# Designing a minibinder against a hemerythrin-like protein

The target was a hemerythrin-like domain-containing protein from Pseudomonadota.

Target sequence: MSMMLDKLHQEHINITKLIDVLEKQINSYQENGSINLQLIRDISDYIIHYPDLYHHPKEDLVFELLRHKDKQIEPVINRLLNDHKILYESATSLSRELNRLKDSSNAEILVKQLKNYIALSRSHMDVEEAILFPRAKELLTENDWQQVETGFNYVEDPVFGKVIYKQYENILNSIIDDETG

Starting minibinder sequence: MTKKSLIEVYEKQKNRLSNKVPLAQKSINKKSPEEKKDAKKEIKQLKKIIKALEELLKSLKKGDDELPKSYKYYIKKYKKAQKEYAEVVWKRR

Modelled complex:
Amino acid sequence: MSMMLDKLHQEHINITKLIDVLEKQINSYQENGSINLQLIRDISDYIIHYPDLYHHPKEDLVFELLRHKDKQIEPVINRLLNDHKILYESATSLSRELNRLKDSSNAEILVKQLKNYIALSRSHMDVEEAILFPRAKELLTENDWQQVETGFNYVEDPVFGKVIYKQYENILNSIIDDETG
Amino acid sequence: MTKKSLIEVYEKQKNRLSNKVPLAQKSINKKSPEEKKDAKKEIKQLKKIIKALEELLKSLKKGDDELPKSYKYYIKKYKKAQKEYAEVVWKRR
Repeated sequence: MSMMLDKLHQEHINITKLIDVLEKQINSYQENGSINLQLIRDISDYIIHYPDLYHHPKEDLVFELLRHKDKQIEPVINRLLNDHKILYESATSLSRELNRLKDSSNAEILVKQLKNYIALSRSHMDVEEAILFPRAKELLTENDWQQVETGFNYVEDPVFGKVIYKQYENILNSIIDDETG
Repeated sequence: MTKKSLIEVYEKQKNRLSNKVPLAQKSINKKSPEEKKDAKKEIKQLKKIIKALEELLKSLKKGDDELPKSYKYYIKKYKKAQKEYAEVVWKRR
């Protein structure tokens, strides 16, 4: 029961760390035109491969199960399920812009897209943590949580897990620098 | 109620993955030979997940409101395909 919510919460902590890195890149670009495109490409690659494929589907099932337990929360559930679609579309648009850009000299469209992604992602997770997760903890039964566990793998996070993948080395270094800087 | 929730979620997941395949195929021509090899492996694994979801959904849509006996078999196939996809994507160099 609470173990699944603890995992989802930890995934939100991990995503927030990456969003903080993205925000610092935006600030650097606005202050001095400096932006690390490869770091943003690595974070974008993470986003389209982990949260969308392994985090959101678990939440989708929790929310669909909760919908049948609390009809008054259904409008919030509908918004959050729609947010998962918009977040996927936003991440896809980021990936396309990153593929179009040759260098950092004209990154204004990318920065606007990053701002929109960051704002939506933070607002989305805030509502989940403040409203949906507490309600799910209260109303979902052990059988409901077992259905979520049965339906989805635990897949270890490729950045924050025990295995360090070389393709995400820049992300890890950026997070370490932030925590010490 | 549970069965309906599962169908809804796995349909969304199938749609997400189906949208990724054309995007991956479109970008493949501009990649190096090693990157093309990795991209082809990723696309193959995406298609395996999609096929496993199609079979899972077909099983779920049969019969009454109860989960079919075959659900455990098909969910195991889907979960295996998802794990293999993660290995292909994150163990590439």

All structures and binding outcomes described here were predicted by computer, and none was measured.

## Helix 1 and the target's acidic face

The first variant, R16Y in binder helix 1, was predicted to bind better than the starting design. Arg16 had formed salt bridges with the target's Asp52 and Asp60, whereas the tyrosine lay against Asp52, Leu53 and Tyr88. The binder's Lys12 and Lys20 also lost salt bridges, to target Glu64 and Asp52 respectively. Covering nonpolar surface apparently mattered more here than pairing charges exposed to water. This variant became the current lead.

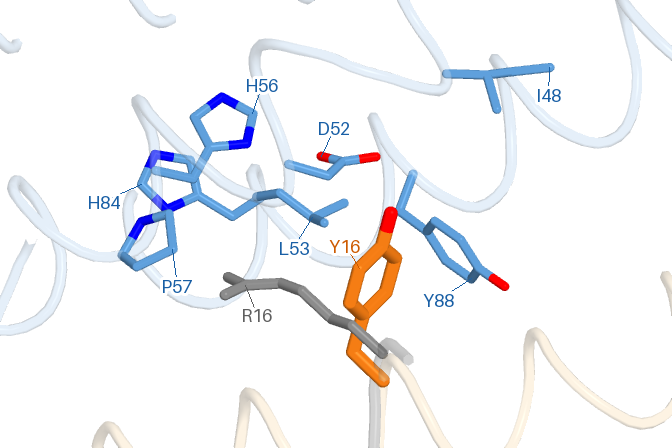
R16Y near target Asp52, Leu53 and Tyr88, with the old side chain in gray, the new one in orange and target residues in blue. Each close-up shows one of several predicted models, with close polar atoms joined by dashes; the description keeps to bonds found in a majority of the models.

K20H, one turn along the helix, gave a predicted loss and was dropped. Lys20 had donated a hydrogen bond to the backbone of target Ile48, and the shorter histidine only rested against that residue. The binder's Tyr16 also lost contact with target Asp52 and Leu53. Lysine's reach probably helped to seat this stretch.

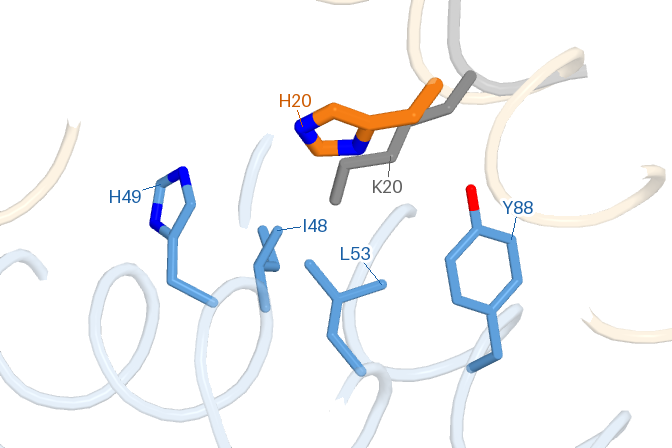
K20H with target Ile48, His49, Leu53 and Tyr88.

K12R/Q13V left predicted binding about the same and was not kept. In the current lead, Lys12 formed a salt bridge with target Asp60 and a hydrogen bond to the Leu81 backbone. Arginine retained the bridge and leaned against Leu81. Valine preserved Gln13's contact with target Pro57 but could not make its hydrogen bond to the Asp52 backbone. That bond may have been dispensable, or its loss offset.

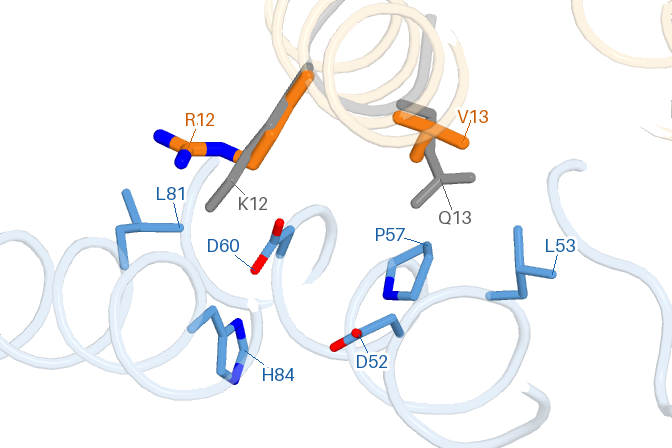
K12R/Q13V with target Asp52, Pro57, Asp60 and Leu81.

S5Y/K12N was predicted to bind far worse. Ser5 had sat against target Glu64 and Leu65, hydrogen bonding to the Glu64 backbone, while the bulkier tyrosine engaged His68 instead. Asn12, short and neutral, made no lasting contact, so the salt bridge to target Asp60 disappeared. Either change could have been responsible, and both were discarded.

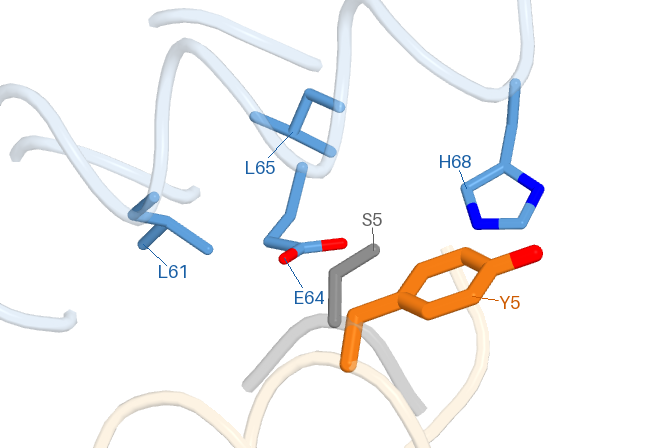
S5Y with target Leu61, Glu64, Leu65 and His68.

## Helix 3 and its neighbors

S27E/I75A produced a predicted gain. Ser27, in binder helix 1, had no steady partner, and glutamate only grazed target Asn99. In helix 3, Ile75 had pressed against target Thr150 and Gly151, while alanine hardly reached Thr150. New contacts appeared elsewhere: the binder's Tyr71, Tyr78 and Val9 met the target's Thr150, Phe152 and Pro57, respectively. Removing bulk may have let the helices settle closer, though neither change was tried alone. Both were carried into the current lead.

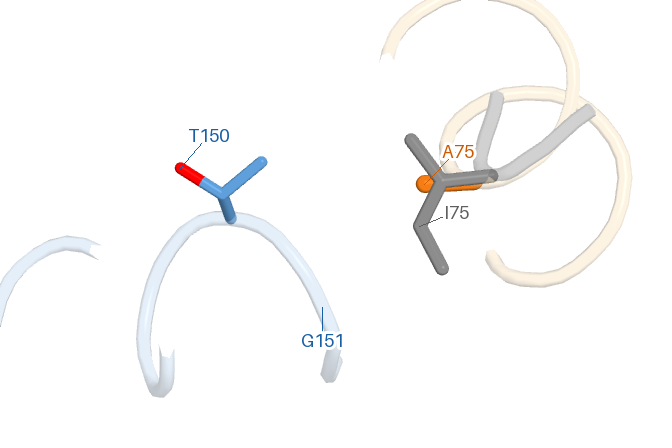
I75A with target Thr150 and Gly151.

W90L/K91V, at the end of helix 3, brought a large predicted loss. Trp90 had nestled among the target's His49, Tyr50, Tyr54, Pro158, Tyr165 and Tyr168, also hydrogen bonding to Tyr168. Leucine no longer reached Tyr50, Tyr54 or Tyr168, although its backbone bonded to Gln167. Val91 touched target Tyr165 more firmly than lysine had. An underfilled aromatic pocket was the likelier cause, and the pair was dropped.

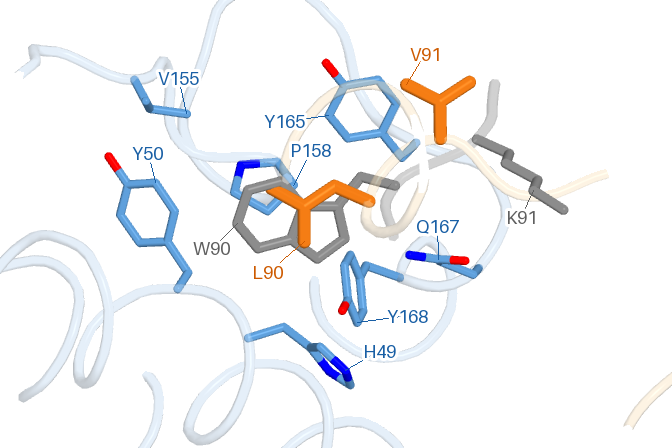
W90L/K91V with target His49, Tyr50, Pro158, Tyr165 and Tyr168.

E42N/A86S was also predicted to bind far worse and was set aside. Glu42, in binder helix 2, had hydrogen bonded to target His49, which asparagine only brushed. Ser86, like the alanine before it, lightly touched target Tyr54 and Val155. The whole binder shifted, altering contacts as far away as its N-terminus. A hydroxyl beside nonpolar groups can be costly, but the contacts did not single out a cause.

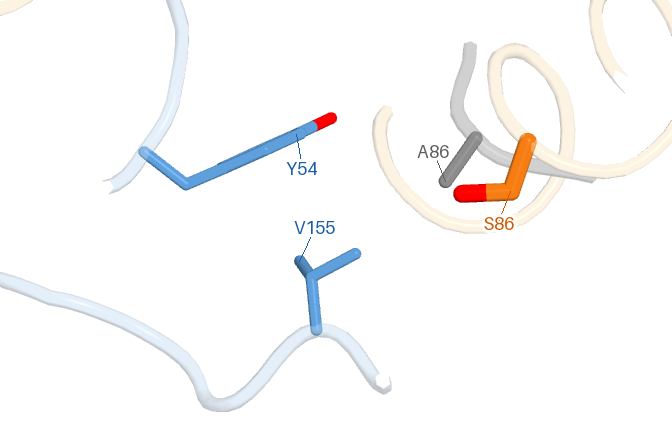
A86S with target Tyr54 and Val155.

With K79R, the binder was predicted to bind worse, so the lysine stayed. Lys79 had hydrogen bonded to the backbone of target Glu149 and Thr150, at the end of a helix, where exposed carbonyls welcome a positive group. Arginine kept the Thr150 bond and the contacts from Gly151 to Asn153 but lost Glu149. Since the charge was unchanged, the compact shape of lysine's amino group probably mattered.

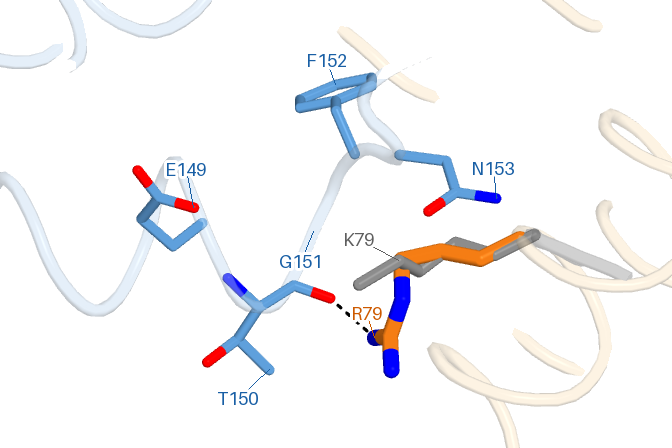
K79R with target Glu149, Thr150, Gly151, Phe152 and Asn153.

## Nonpolar contacts around target Leu53 and Leu61

L6R/Y85M led to a large predicted loss and was rejected. The binder's Leu6 had rested on target Leu61, but arginine left that partner and only skimmed Thr150. Tyr85 had covered target His49 and Leu53, whereas methionine retained only Leu53. The binder moved to a different position, plausibly because packing had loosened in both helix 1 and helix 3.

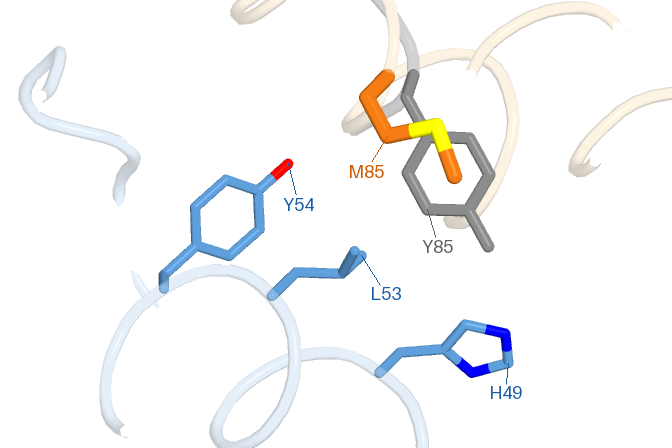
Y85M with target His49, Leu53 and Tyr54.

The single change L17Y was predicted to bind far worse and was not retained. Leu17 had fitted against target Leu53, yet the larger tyrosine scarcely touched it. The binder shifted, and its Met1, Thr2 and Ser5 lost contacts with target His68, Gln147 and Glu64, respectively. There was probably too little room for a rigid ring bearing a hydroxyl.

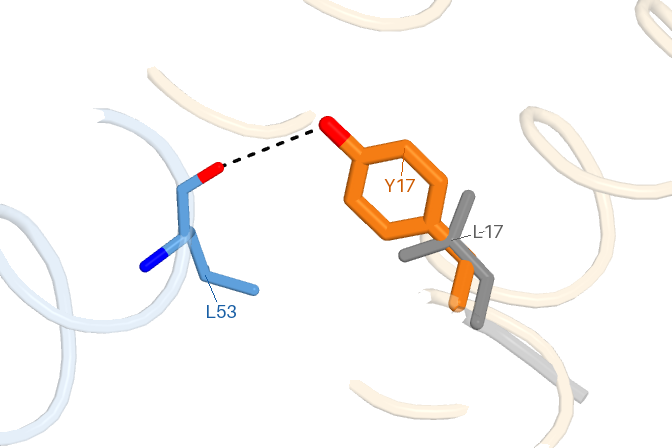
L17Y beside target Leu53, with the old binder laid onto the new pose.

E8K/Y16L was predicted to bind better. The binder's Glu8 had sat near target Glu64, a like charge. Lysine turned that pairing into a salt bridge, although it lay near the target's positive Arg67. Leu16 kept the tyrosine's contacts with target Asp52 and Tyr88 but not Leu53, and the binder's Lys20 now reached Tyr88. Charge reversal offered the simplest explanation, though the changes were not separated. Position 16 evidently did not require a ring. This variant became the current lead.

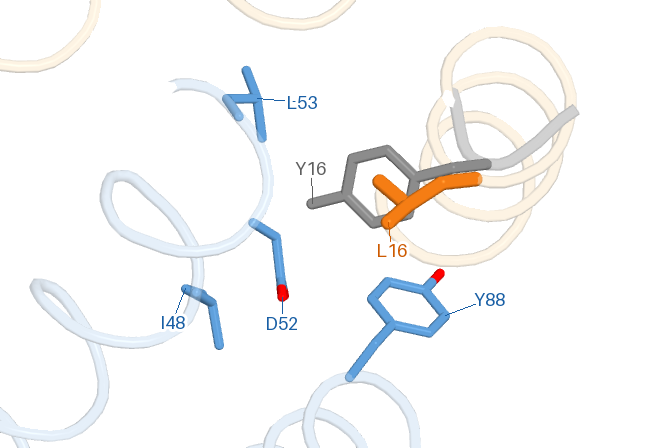
Y16L with target Ile48, Asp52, Leu53 and Tyr88.

## The target's loop and the interface rim

L67M/K79P caused a large predicted loss and was discarded. Leu67, in a binder loop, had only grazed target Gln147, and methionine made no steady contact. Pro79 touched just Asn153 of the target, losing Lys79's hydrogen bonds to Glu149, Thr150 and Asn153. Proline has neither a side-chain amine nor a backbone NH, and it tends to distort helices. Given the earlier result with arginine, position 79 was the stronger suspect.

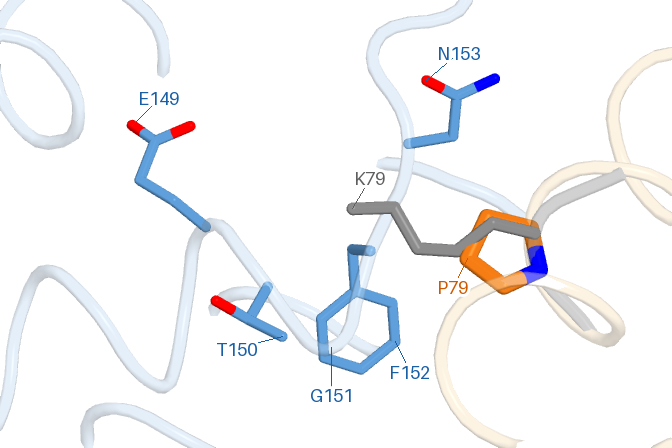
K79P with target Glu149, Thr150, Gly151, Phe152 and Asn153.

R92F, in the binder's C-terminal tail, made essentially no difference to predicted binding. Neither arginine nor phenylalanine held a steady contact, although the neighboring Arg93 gained a salt bridge with target Asp45. The ring apparently found no surface to cover, and the current lead stood.

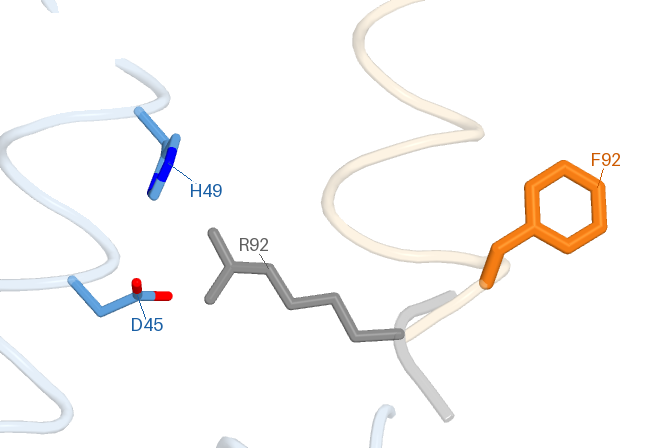
R92F with target Asp45 and His49.

Predicted binding was likewise about the same with L23M. Leu23, in binder helix 1, had lightly touched target Tyr88, Thr92 and Arg96, and the more flexible methionine settled against Thr92. Firming up this peripheral contact seemed to add little, and the leucine remained.

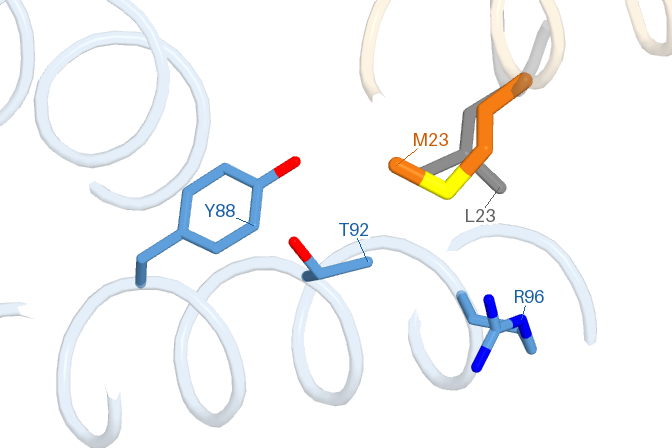
L23M with target Tyr88, Thr92 and Arg96.

## The central surface from target His49 to Leu61

V9N/Q13R was predicted to bind far worse and was dropped. The binder could not be placed reliably, so the new contacts were unknown. Val9 had sat among target Pro57, Asp60, Leu61 and Phe152, while Gln13 had touched Pro57 and bonded to the Asp52 backbone. Valine had been tolerated at position 13 alongside K12R, so losing that bond seemed an insufficient explanation. A polar asparagine in a largely nonpolar site, a crowded arginine, or both could have been responsible.

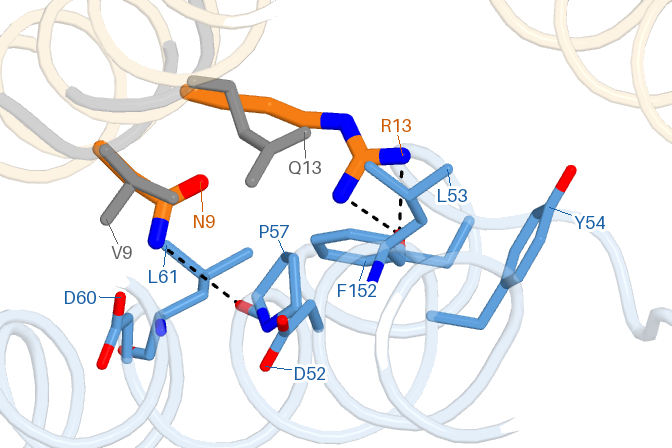
V9N/Q13R with target Asp52, Pro57, Asp60, Leu61 and Phe152.

E42T gave no clear predicted gain or loss and was not adopted. Threonine gave up Glu42's hydrogen bond to target His49, while the binder's Tyr85 switched from packing against that histidine to hydrogen bonding with it. The glutamate thus looked replaceable. This pointed toward Ser86 in the earlier E42N/A86S result, although an effect specific to asparagine remained possible.

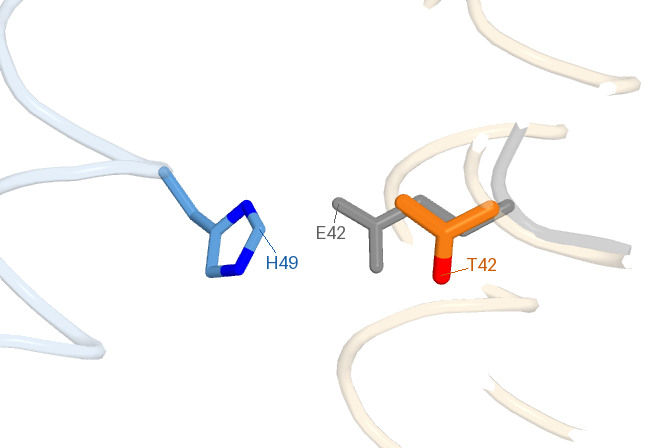
E42T with target His49.

L6A/Q82F produced a large predicted loss and was rejected. Ala6 hardly reached target Leu61, which the leucine had covered. Phe82 lay against target Leu53 and Tyr54 and kept a backbone bond to Tyr54, but lacked Gln82's hydrogen bond to the Leu53 backbone. The binder's Gln13 and Leu16 also lost their hold on target Asp52. Both variants that replaced Leu6 had fared poorly, although each carried a second plausible cause.

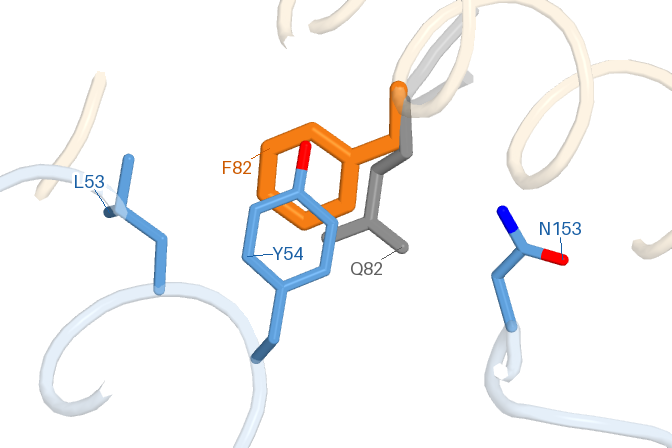
Q82F with target Leu53, Tyr54 and Asn153.

K12R/N19A was predicted to bind about as well as the current lead and was not kept. Arg12 preserved lysine's salt bridge to target Asp60 and its hydrogen bond to the Leu81 backbone. Ala19, like the asparagine, only brushed target Tyr88. As in K12R/Q13V, either long, positive side chain seemed to serve at position 12.

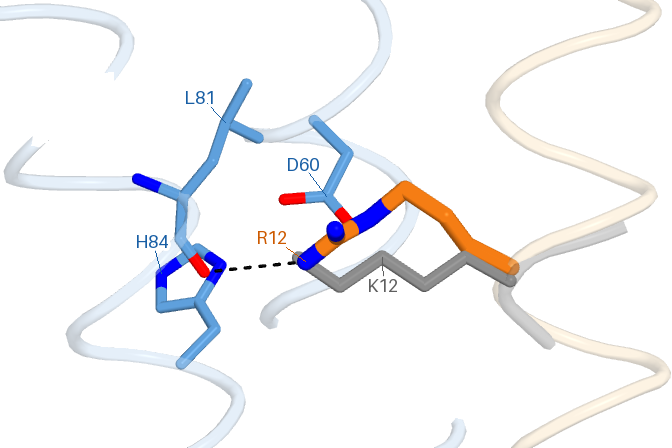
K12R with target Asp60, Leu81 and His84.

## The design and its interface

The best design overall combined E8K, R16L (by way of tyrosine), S27E and I75A. It was predicted to bind far better than the starting design, with a confidently modelled interface.

Final sequence: MTKKSLIKVYEKQKNLLSNKVPLAQKEINKKSPEEKKDAKKEIKQLKKIIKALEELLKSLKKGDDELPKSYKYYAKKYKKAQKEYAEVVWKRR

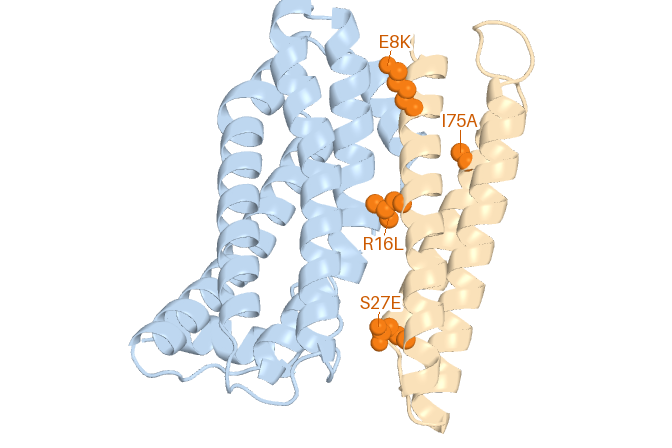
The whole final complex, with the target in pale blue, the binder in pale orange and side chains that differ from the start as orange spheres.

In helix 1, the predictions favored nonpolar side chains of the right size: Leu6 against target Leu61, Val9 between Pro57 and Phe152, and Leu17 against Leu53. Position 16 did better with tyrosine or leucine near target Tyr88 than with arginine. Around these sat positive residues: Lys8 facing target Glu64, lysine or arginine at 12 facing Asp60, and Lys20 reaching the Ile48 backbone.

In helix 3, they favored Trp90 in the target's aromatic pocket, Tyr85 over His49 and Leu53, Gln82 bonding to the Leu53 backbone, and specifically Lys79 at the backbone of Glu149 and Thr150. Small alanines at 75 and 86 also appeared suitable. The evidence was firmest at binder positions 16, 17, 20 and 79, which were changed singly. Positions 19, 23, 42 and 92 tolerated substitution without predicted benefit.

The predictions argued against tyrosine at 17, histidine at 20 and replacing Lys79. Less directly, from paired changes, they argued against bulk at 5, a short neutral residue at 12, polar groups at 6, 9 or 86, and shrinking Leu6 or Trp90.